# Tuning a minibinder against a bacterial ASCH domain

The target is a bacterial protein containing an ASCH domain. The site is a patch of strands and loops that mixes greasy, polar and charged side chains.

Target sequence: MTTKPAVPALPSLDNLDTLRPPGVSTLPGLFRRHPDLPRVALSIRQPWSFFVVHGFKDIENRTWRTHFRGPVLIHAGGTPEPIYIEDEEFISSALGRPYPQDLSEGHAPVGGIVGVAEIVDCVTVSRSPWFGGPFGFVLRNARPLPFVPLKGKRGFFPV

Starting minibinder: MSDRPEYYIVRYKGEEFIATPIRPAVDENGNLYQEFMRLEGGERRPVYIPFEDPDLDIRPVWRR

The two are predicted to dock like this:
Amino acid sequence: MTTKPAVPALPSLDNLDTLRPPGVSTLPGLFRRHPDLPRVALSIRQPWSFFVVHGFKDIENRTWRTHFRGPVLIHAGGTPEPIYIEDEEFISSALGRPYPQDLSEGHAPVGGIVGVAEIVDCVTVSRSPWFGGPFGFVLRNARPLPFVPLKGKRGFFPV
Amino acid sequence: MSDRPEYYIVRYKGEEFIATPIRPAVDENGNLYQEFMRLEGGERRPVYIPFEDPDLDIRPVWRR
């Protein structure tokens, strides 16, 4: 297609080498290089934040509704979520391909900023395979950022 | 993709307006707000509503 696609092509999961963070930074360094980034973050446990920032996962599920809209930094929580076979089956189904068994902390670091996304809606019904509800934050325009070590907080928090 | 809405329709305490863009804002004390760039009369002016105000309703409008 000669026109720019509305949604960037998803990266390959067959070779994870290109899906490592593009570097490590400090928070002031991040904002100096990217002055338009938002100053609010949302913490998401790994591996979910990995799938968010690389554009695979377009829904963040929460038990609470939000009116937040616009860009938000994606923070990977300090404690990864344990992933059991049922979770791998869910992720494989949502991806349309097998869960990447070689996914590591080098690809999916914890305890820091890992990317940015845009919340464009908060829904209670969705056809996304990533939707589990009861509320889904609809995510668009996600991209990875250099890893910035940072303690997270519950909900949306200023950085 | 152009995966962001063209604009948002915002309803707040009986008033309705169009805003684009919407982004978070933080005041000098660390309090969170939602910043709406309200379009009115060919101009945009910021409107700040406290974060997660229960009277707020926001609906995206996607380009055709």

Every structure and outcome here is computed, with no affinity measurements behind it. Each trial mutates the template, the best design so far.

## Phenylalanine 51 to glycine

The binder's Phe51, in a loop, rests against the target's Phe68 and Phe156. Does glycine here leave predicted binding intact?

Yes, essentially untouched, and the template stays. Gly51 only grazes the target's His67 and Phe68, while the binder's Pro24 trades Pro71 for Arg69, Gly70 and Val72. That adjustment may offset the missing ring.

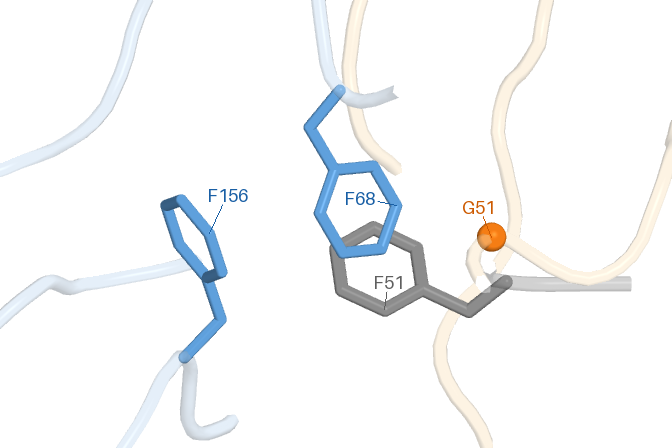
Phenylalanine 51 to glycine near Phe68 and Phe156, with the old side chain gray, the new orange and target residues blue. In every panel, a dashed line is a polar contact in that particular model; the discussion ignores those that don't recur across predictions.

## Isoleucine 58 to phenylalanine

Ile58, in the binder's fifth strand, lies against the target's His67 and Arg69. If we swap in phenylalanine, does the modelled binder hold on any differently?

Yes, it loses much of its predicted hold. No reliable placement emerges, perhaps because a rigid ring is too bulky here.

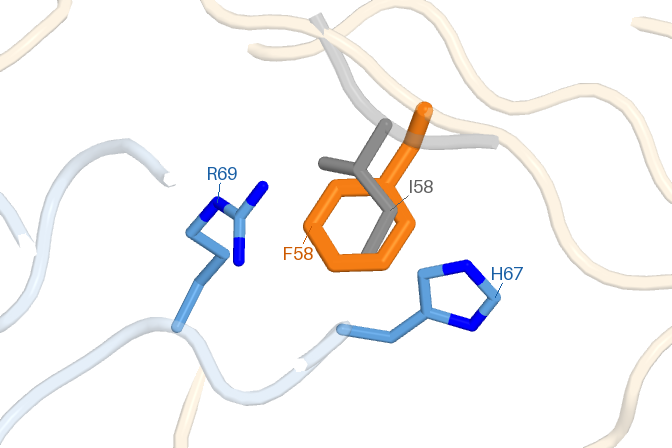
Isoleucine 58 to phenylalanine, with the target's His67 and Arg69.

## Aspartate 3 to leucine

Asp3, in the binder's opening loop, touches the target's Arg140. Does leucine weaken or strengthen the predicted association?

It weakens it, leaving the binding position uncertain. A negative charge plausibly suits the neighboring arginine better than a hydrocarbon does.

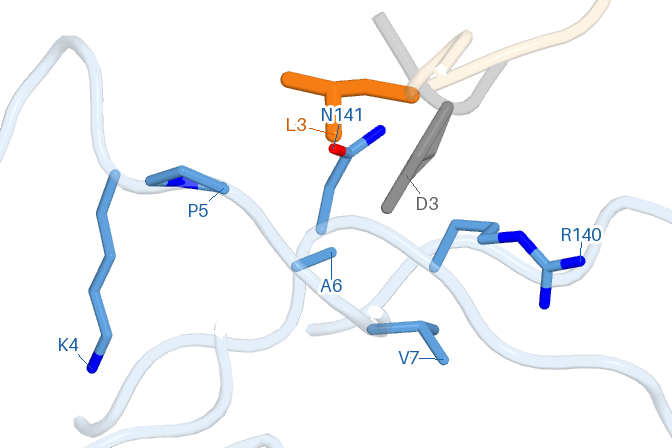
Aspartate 3 to leucine, with target residues including Arg140 and Asn141.

## Arginine 4 to lysine

The binder's loop residue Arg4 leans on the target's Glu118 and forms a salt bridge with it. For predicted binding, is lysine an upgrade or a downgrade?

A downgrade, with no dependable model of the complex. Lysine keeps the charge, so charge alone seems insufficient here.

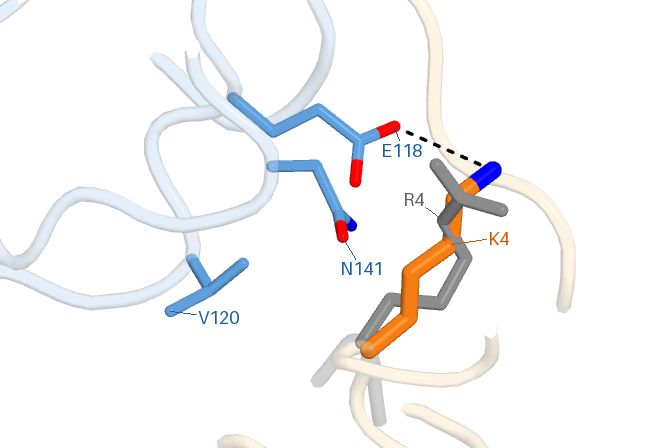
Arginine 4 to lysine, with the target's Glu118, Val120 and Asn141.

## Leucine 32 to isoleucine

Leu32, in the binder's third strand, contacts the target's Phe156 and Pro158. With isoleucine, is predicted binding stronger or weaker?

Stronger, and this becomes the template. Ile32 keeps Phe156 and exchanges Pro158 for Val40 and Phe157. The binder's Val26 also reaches the target's Arg39, though Arg4 loses its packing against Glu118. Isoleucine branches nearer the backbone, which probably fits this greasy patch better.

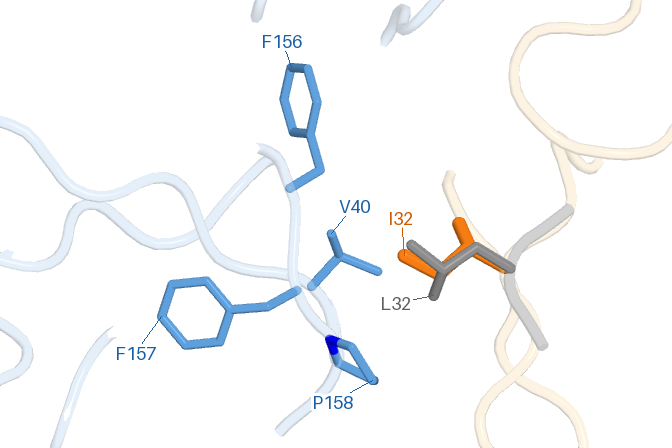
Leucine 32 to isoleucine, with the target's Val40, Phe156, Phe157 and Pro158.

## Tyrosine 8 to leucine

Tyr8, in the binder's first strand, sits against the target's Arg69 and Val120. Does leucine leave modelled binding intact?

No, it impairs it severely, and the binder cannot be placed with confidence. A flat aromatic ring can lie along an arginine, which leucine probably imitates poorly.

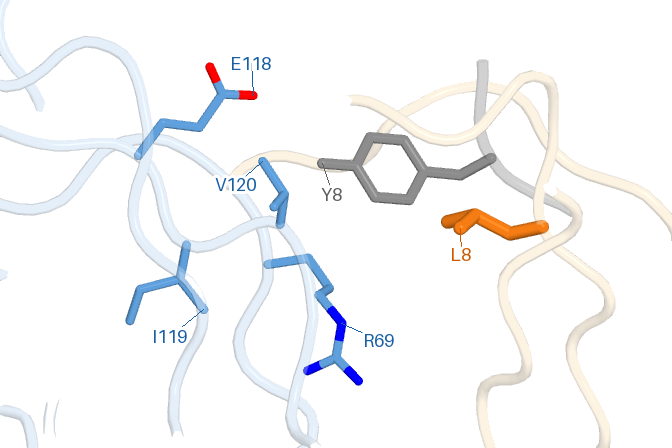
Tyrosine 8 to leucine, with the target's Arg69, Glu118, Ile119 and Val120.

## Tyrosine 8 to tryptophan

The template retains Tyr8 against the target's Arg69 and Val120. If we swap in tryptophan, does the predicted hold change?

Yes, it falls sharply, again without a trustworthy arrangement. Aromatic character is apparently not enough; tyrosine's size or hydroxyl group may matter too.

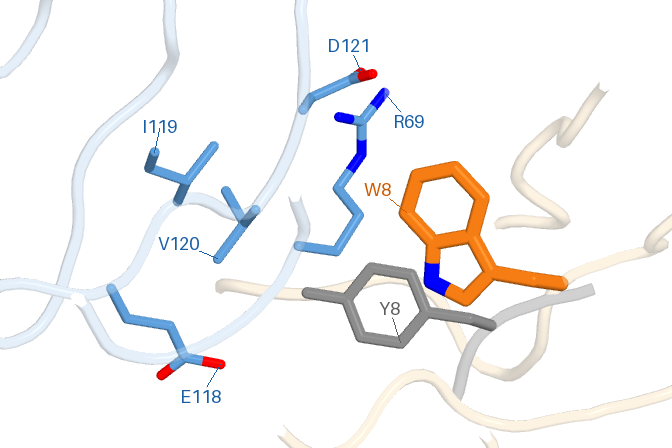
Tyrosine 8 to tryptophan, with target residues including Arg69 and Val120.

## Isoleucine 32 to valine

The binder's Ile32 nestles against the target's Val40, Phe156 and Phe157. Does valine weaken or strengthen the computed association?

It weakens it. Val32 touches Val40 and Pro158 but neither phenylalanine, and the binder's Pro24, Val26 and Glu52 also lose contacts. Valine shares isoleucine's branching but is a carbon smaller, so this position seems to need both shape and reach.

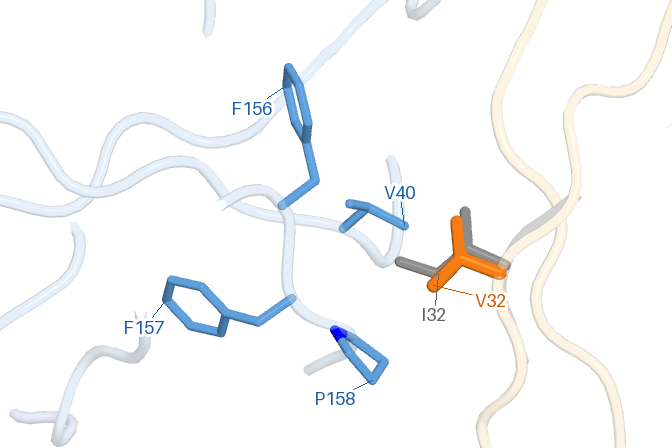
Isoleucine 32 to valine, with the target's Val40, Phe156, Phe157 and Pro158.

## Proline 24 to arginine

Pro24, in the binder's second strand, is cradled by the target's Pro38, Val40, Phe68 and Pro71. Is arginine a predicted upgrade or downgrade?

A large downgrade, and where the binder sits becomes unclear. A long, charged side chain is probably a poor guest in this snug, nonpolar spot.

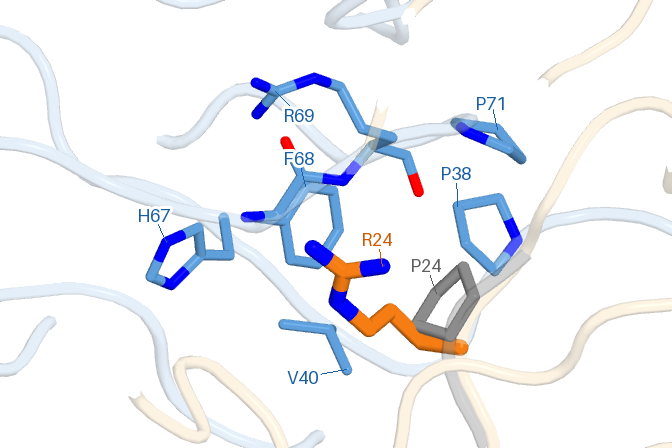
Proline 24 to arginine, laid onto the template's pose, with target residues including Pro38, Val40, Phe68 and Pro71.

## Aspartate 3 to tryptophan

In the current template, the binder's Asp3 only brushes the target's Arg140 and Asn141. With tryptophan, is modelled binding stronger or weaker?

Weaker. Trp3 finds the target's Val7, but the binder's Trp62 leaves Arg140 and its Glu52 loses a hydrogen bond to His67. As with leucine, a hydrophobic group seems a poor substitute for the acid.

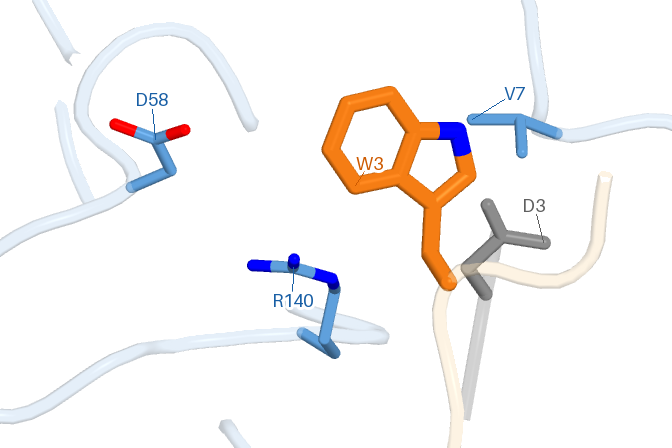
Aspartate 3 to tryptophan, with the target's Val7, Asp58 and Arg140.

## Glutamine 34 to asparagine

Gln34, in the binder's third strand, hydrogen-bonds to the backbone of the target's Arg69. Does asparagine leave predicted binding intact?

Yes, and it improves it greatly, giving a new template. Asn34 bonds to the backbones of both His67 and Arg69. The shorter side chain likely positions its amide to bridge them. The gain comes even though the binder's Glu52 loses some contact with His67, and Leu56 gives up a backbone hydrogen bond to it.

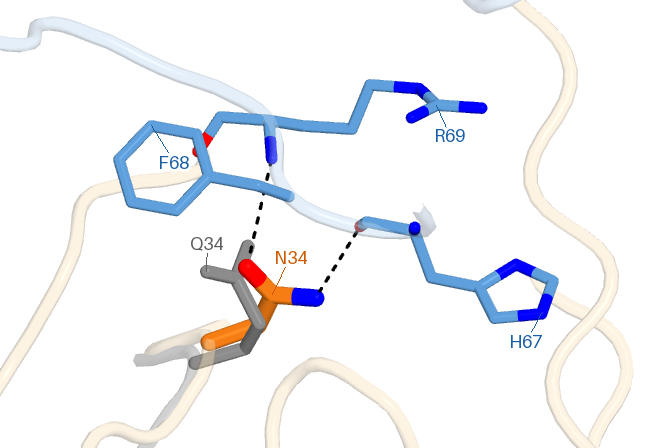
Glutamine 34 to asparagine, with the target's His67, Phe68 and Arg69.

## Leucine 56 to valine

The binder's Leu56, in a loop, rests on the target's His67. If we swap in valine, does the modelled binder hold on any differently?

Yes, its predicted hold is far poorer. Val56 still touches His67 and adds a backbone hydrogen bond to it. Elsewhere the binder's Tyr8 and Pro21 gain contacts, while Asp3, Ile22 and Val26 lose the target's Arg140, Arg69 and Arg39, respectively. The shorter side chain may shift how the whole binder sits.

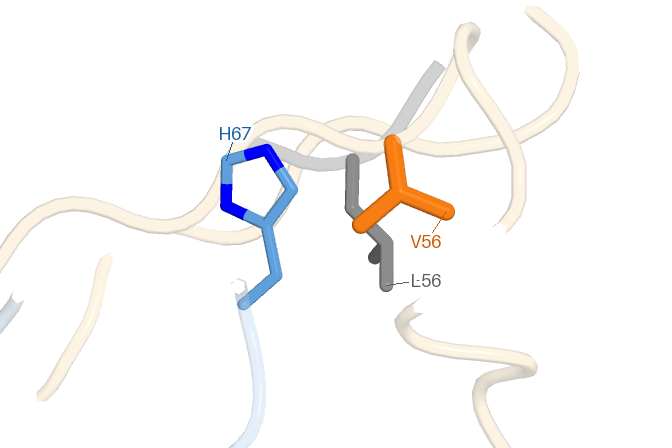
Leucine 56 to valine, with the target's His67.

## Glycine 30 to glutamate

Gly30, in the binder's third strand, scarcely reaches the target's Pro158. Does glutamate weaken or strengthen the predicted association?

It does neither, so the template stays. Glu30 and the binder's Ile32 both now touch Pro158, but extra contact at this apparent edge of the site seems to count for little.

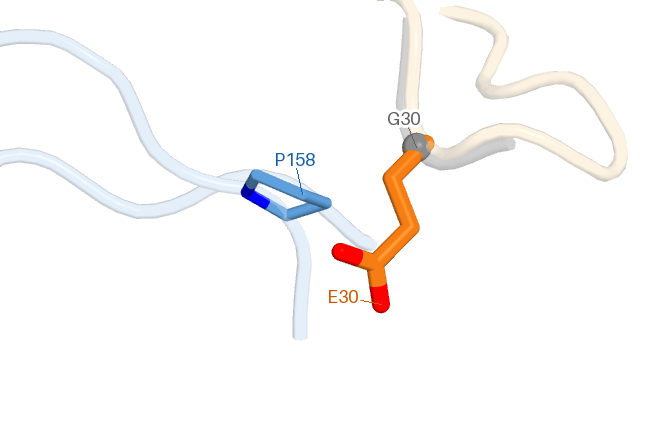
Glycine 30 to glutamate, with the target's Pro158.

## Proline 60 to histidine

Pro60, in the binder's fifth strand, lies against the target's Asp121. For computed binding, is histidine an upgrade or a downgrade?

A steep downgrade. His60 keeps that contact and hydrogen-bonds to Arg69 and Asp121, and the binder's Leu56 regains its backbone bond to His67. However, the binder's Glu52 loses its bonds to Thr66 and the His67 backbone. That loss, or the loss of proline's rigidity, may outweigh the gains.

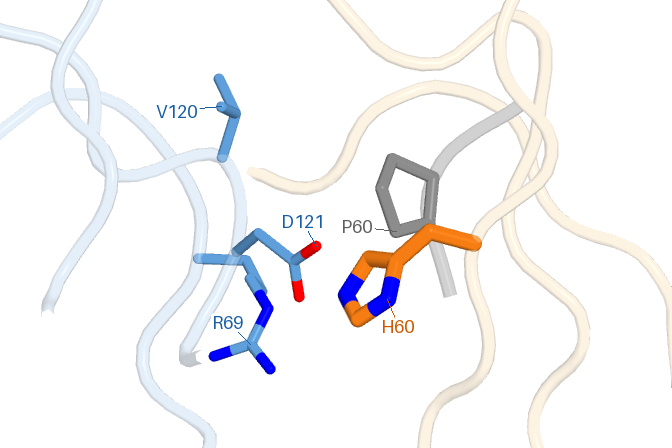
Proline 60 to histidine, with the target's Arg69, Val120 and Asp121.

## Leucine 56 to asparagine

The template still has Leu56 resting on the target's His67. With asparagine, is predicted binding stronger or weaker?

Much weaker. Asn56 makes a backbone hydrogen bond to His67 but no longer rests against it. As with valine, the binder gains some contacts elsewhere while Ile22 and Val26 lose theirs to arginines; here Glu52 also loses its bond to Thr66. Both results suggest that leucine's nonpolar bulk helps seat the binder.

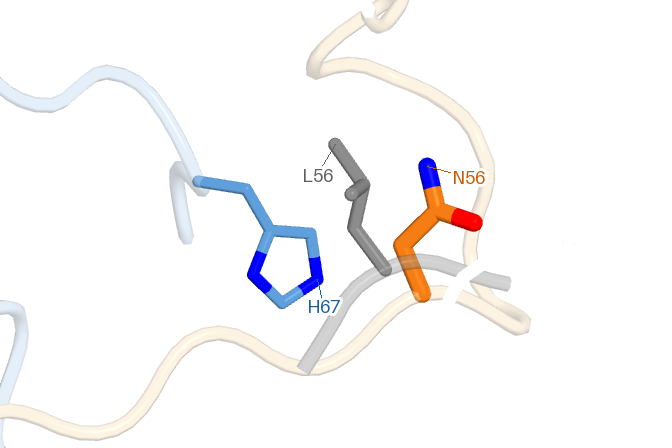
Leucine 56 to asparagine, with the target's His67.

## Arginine 4 to serine

The binder's Arg4 lies against the target's Glu118 in a salt bridge. Does serine leave modelled binding intact?

Yes, and it improves it, so the mutation is kept. Ser4 hydrogen-bonds to Glu118 and Asn141. Given the lysine result on an earlier template, short, direct hydrogen bonds may suit this spot better than a long, flexible, positive side chain.

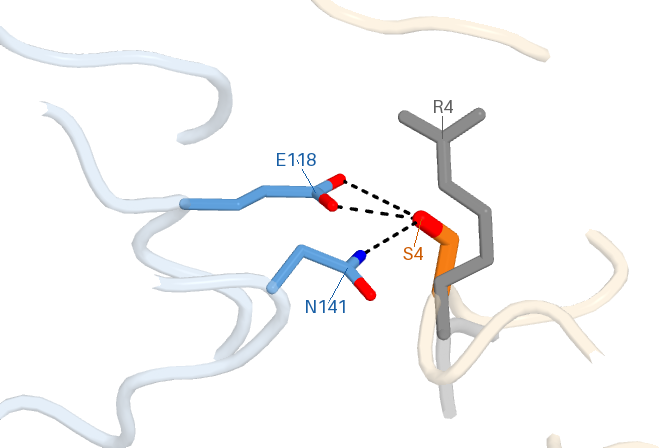
Arginine 4 to serine, with the target's Glu118 and Asn141.

## What the target wants from a binder

The best design combines leucine 32 to isoleucine, glutamine 34 to asparagine and arginine 4 to serine. It is predicted to bind far better than the starting design, with a confidently modelled interface.

Final sequence: MSDSPEYYIVRYKGEEFIATPIRPAVDENGNIYNEFMRLEGGERRPVYIPFEDPDLDIRPVWRR

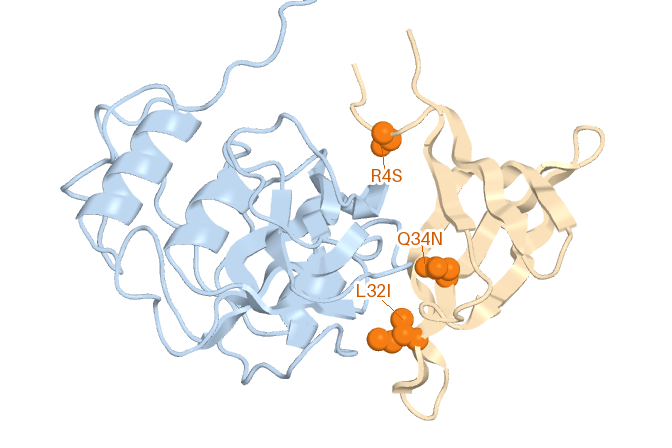
The final complex, with the target pale blue, the binder pale orange and the mutated side chains as orange spheres.

The predictions favor closely fitted side chains around the target's His67 to Arg69 loop. The binder's Asn34 bridges its backbone, Leu56 and Ile58 cover His67, and Tyr8 lies against Arg69 and Val120. Glu52, never mutated here, bonds to Thr66 and the His67 backbone.

On the nonpolar patch, they favor a compact proline at binder position 24 and isoleucine at 32. Near the target's Glu118, Arg140 and Asn141, they favor small polar residues, aspartate at binder position 3 and serine at 4, with proline at 60 against Asp121. Binder positions 30 and 51 each tolerate the substitution tried.

The predictions argue against bulkier residues at binder positions 24, 58 and 60, smaller ones at 32 and 56, hydrophobic ones at 3, lysine at 4, and leucine or tryptophan at 8. They also counsel judging a new hydrogen bond by what the rest of the interface gives up for it.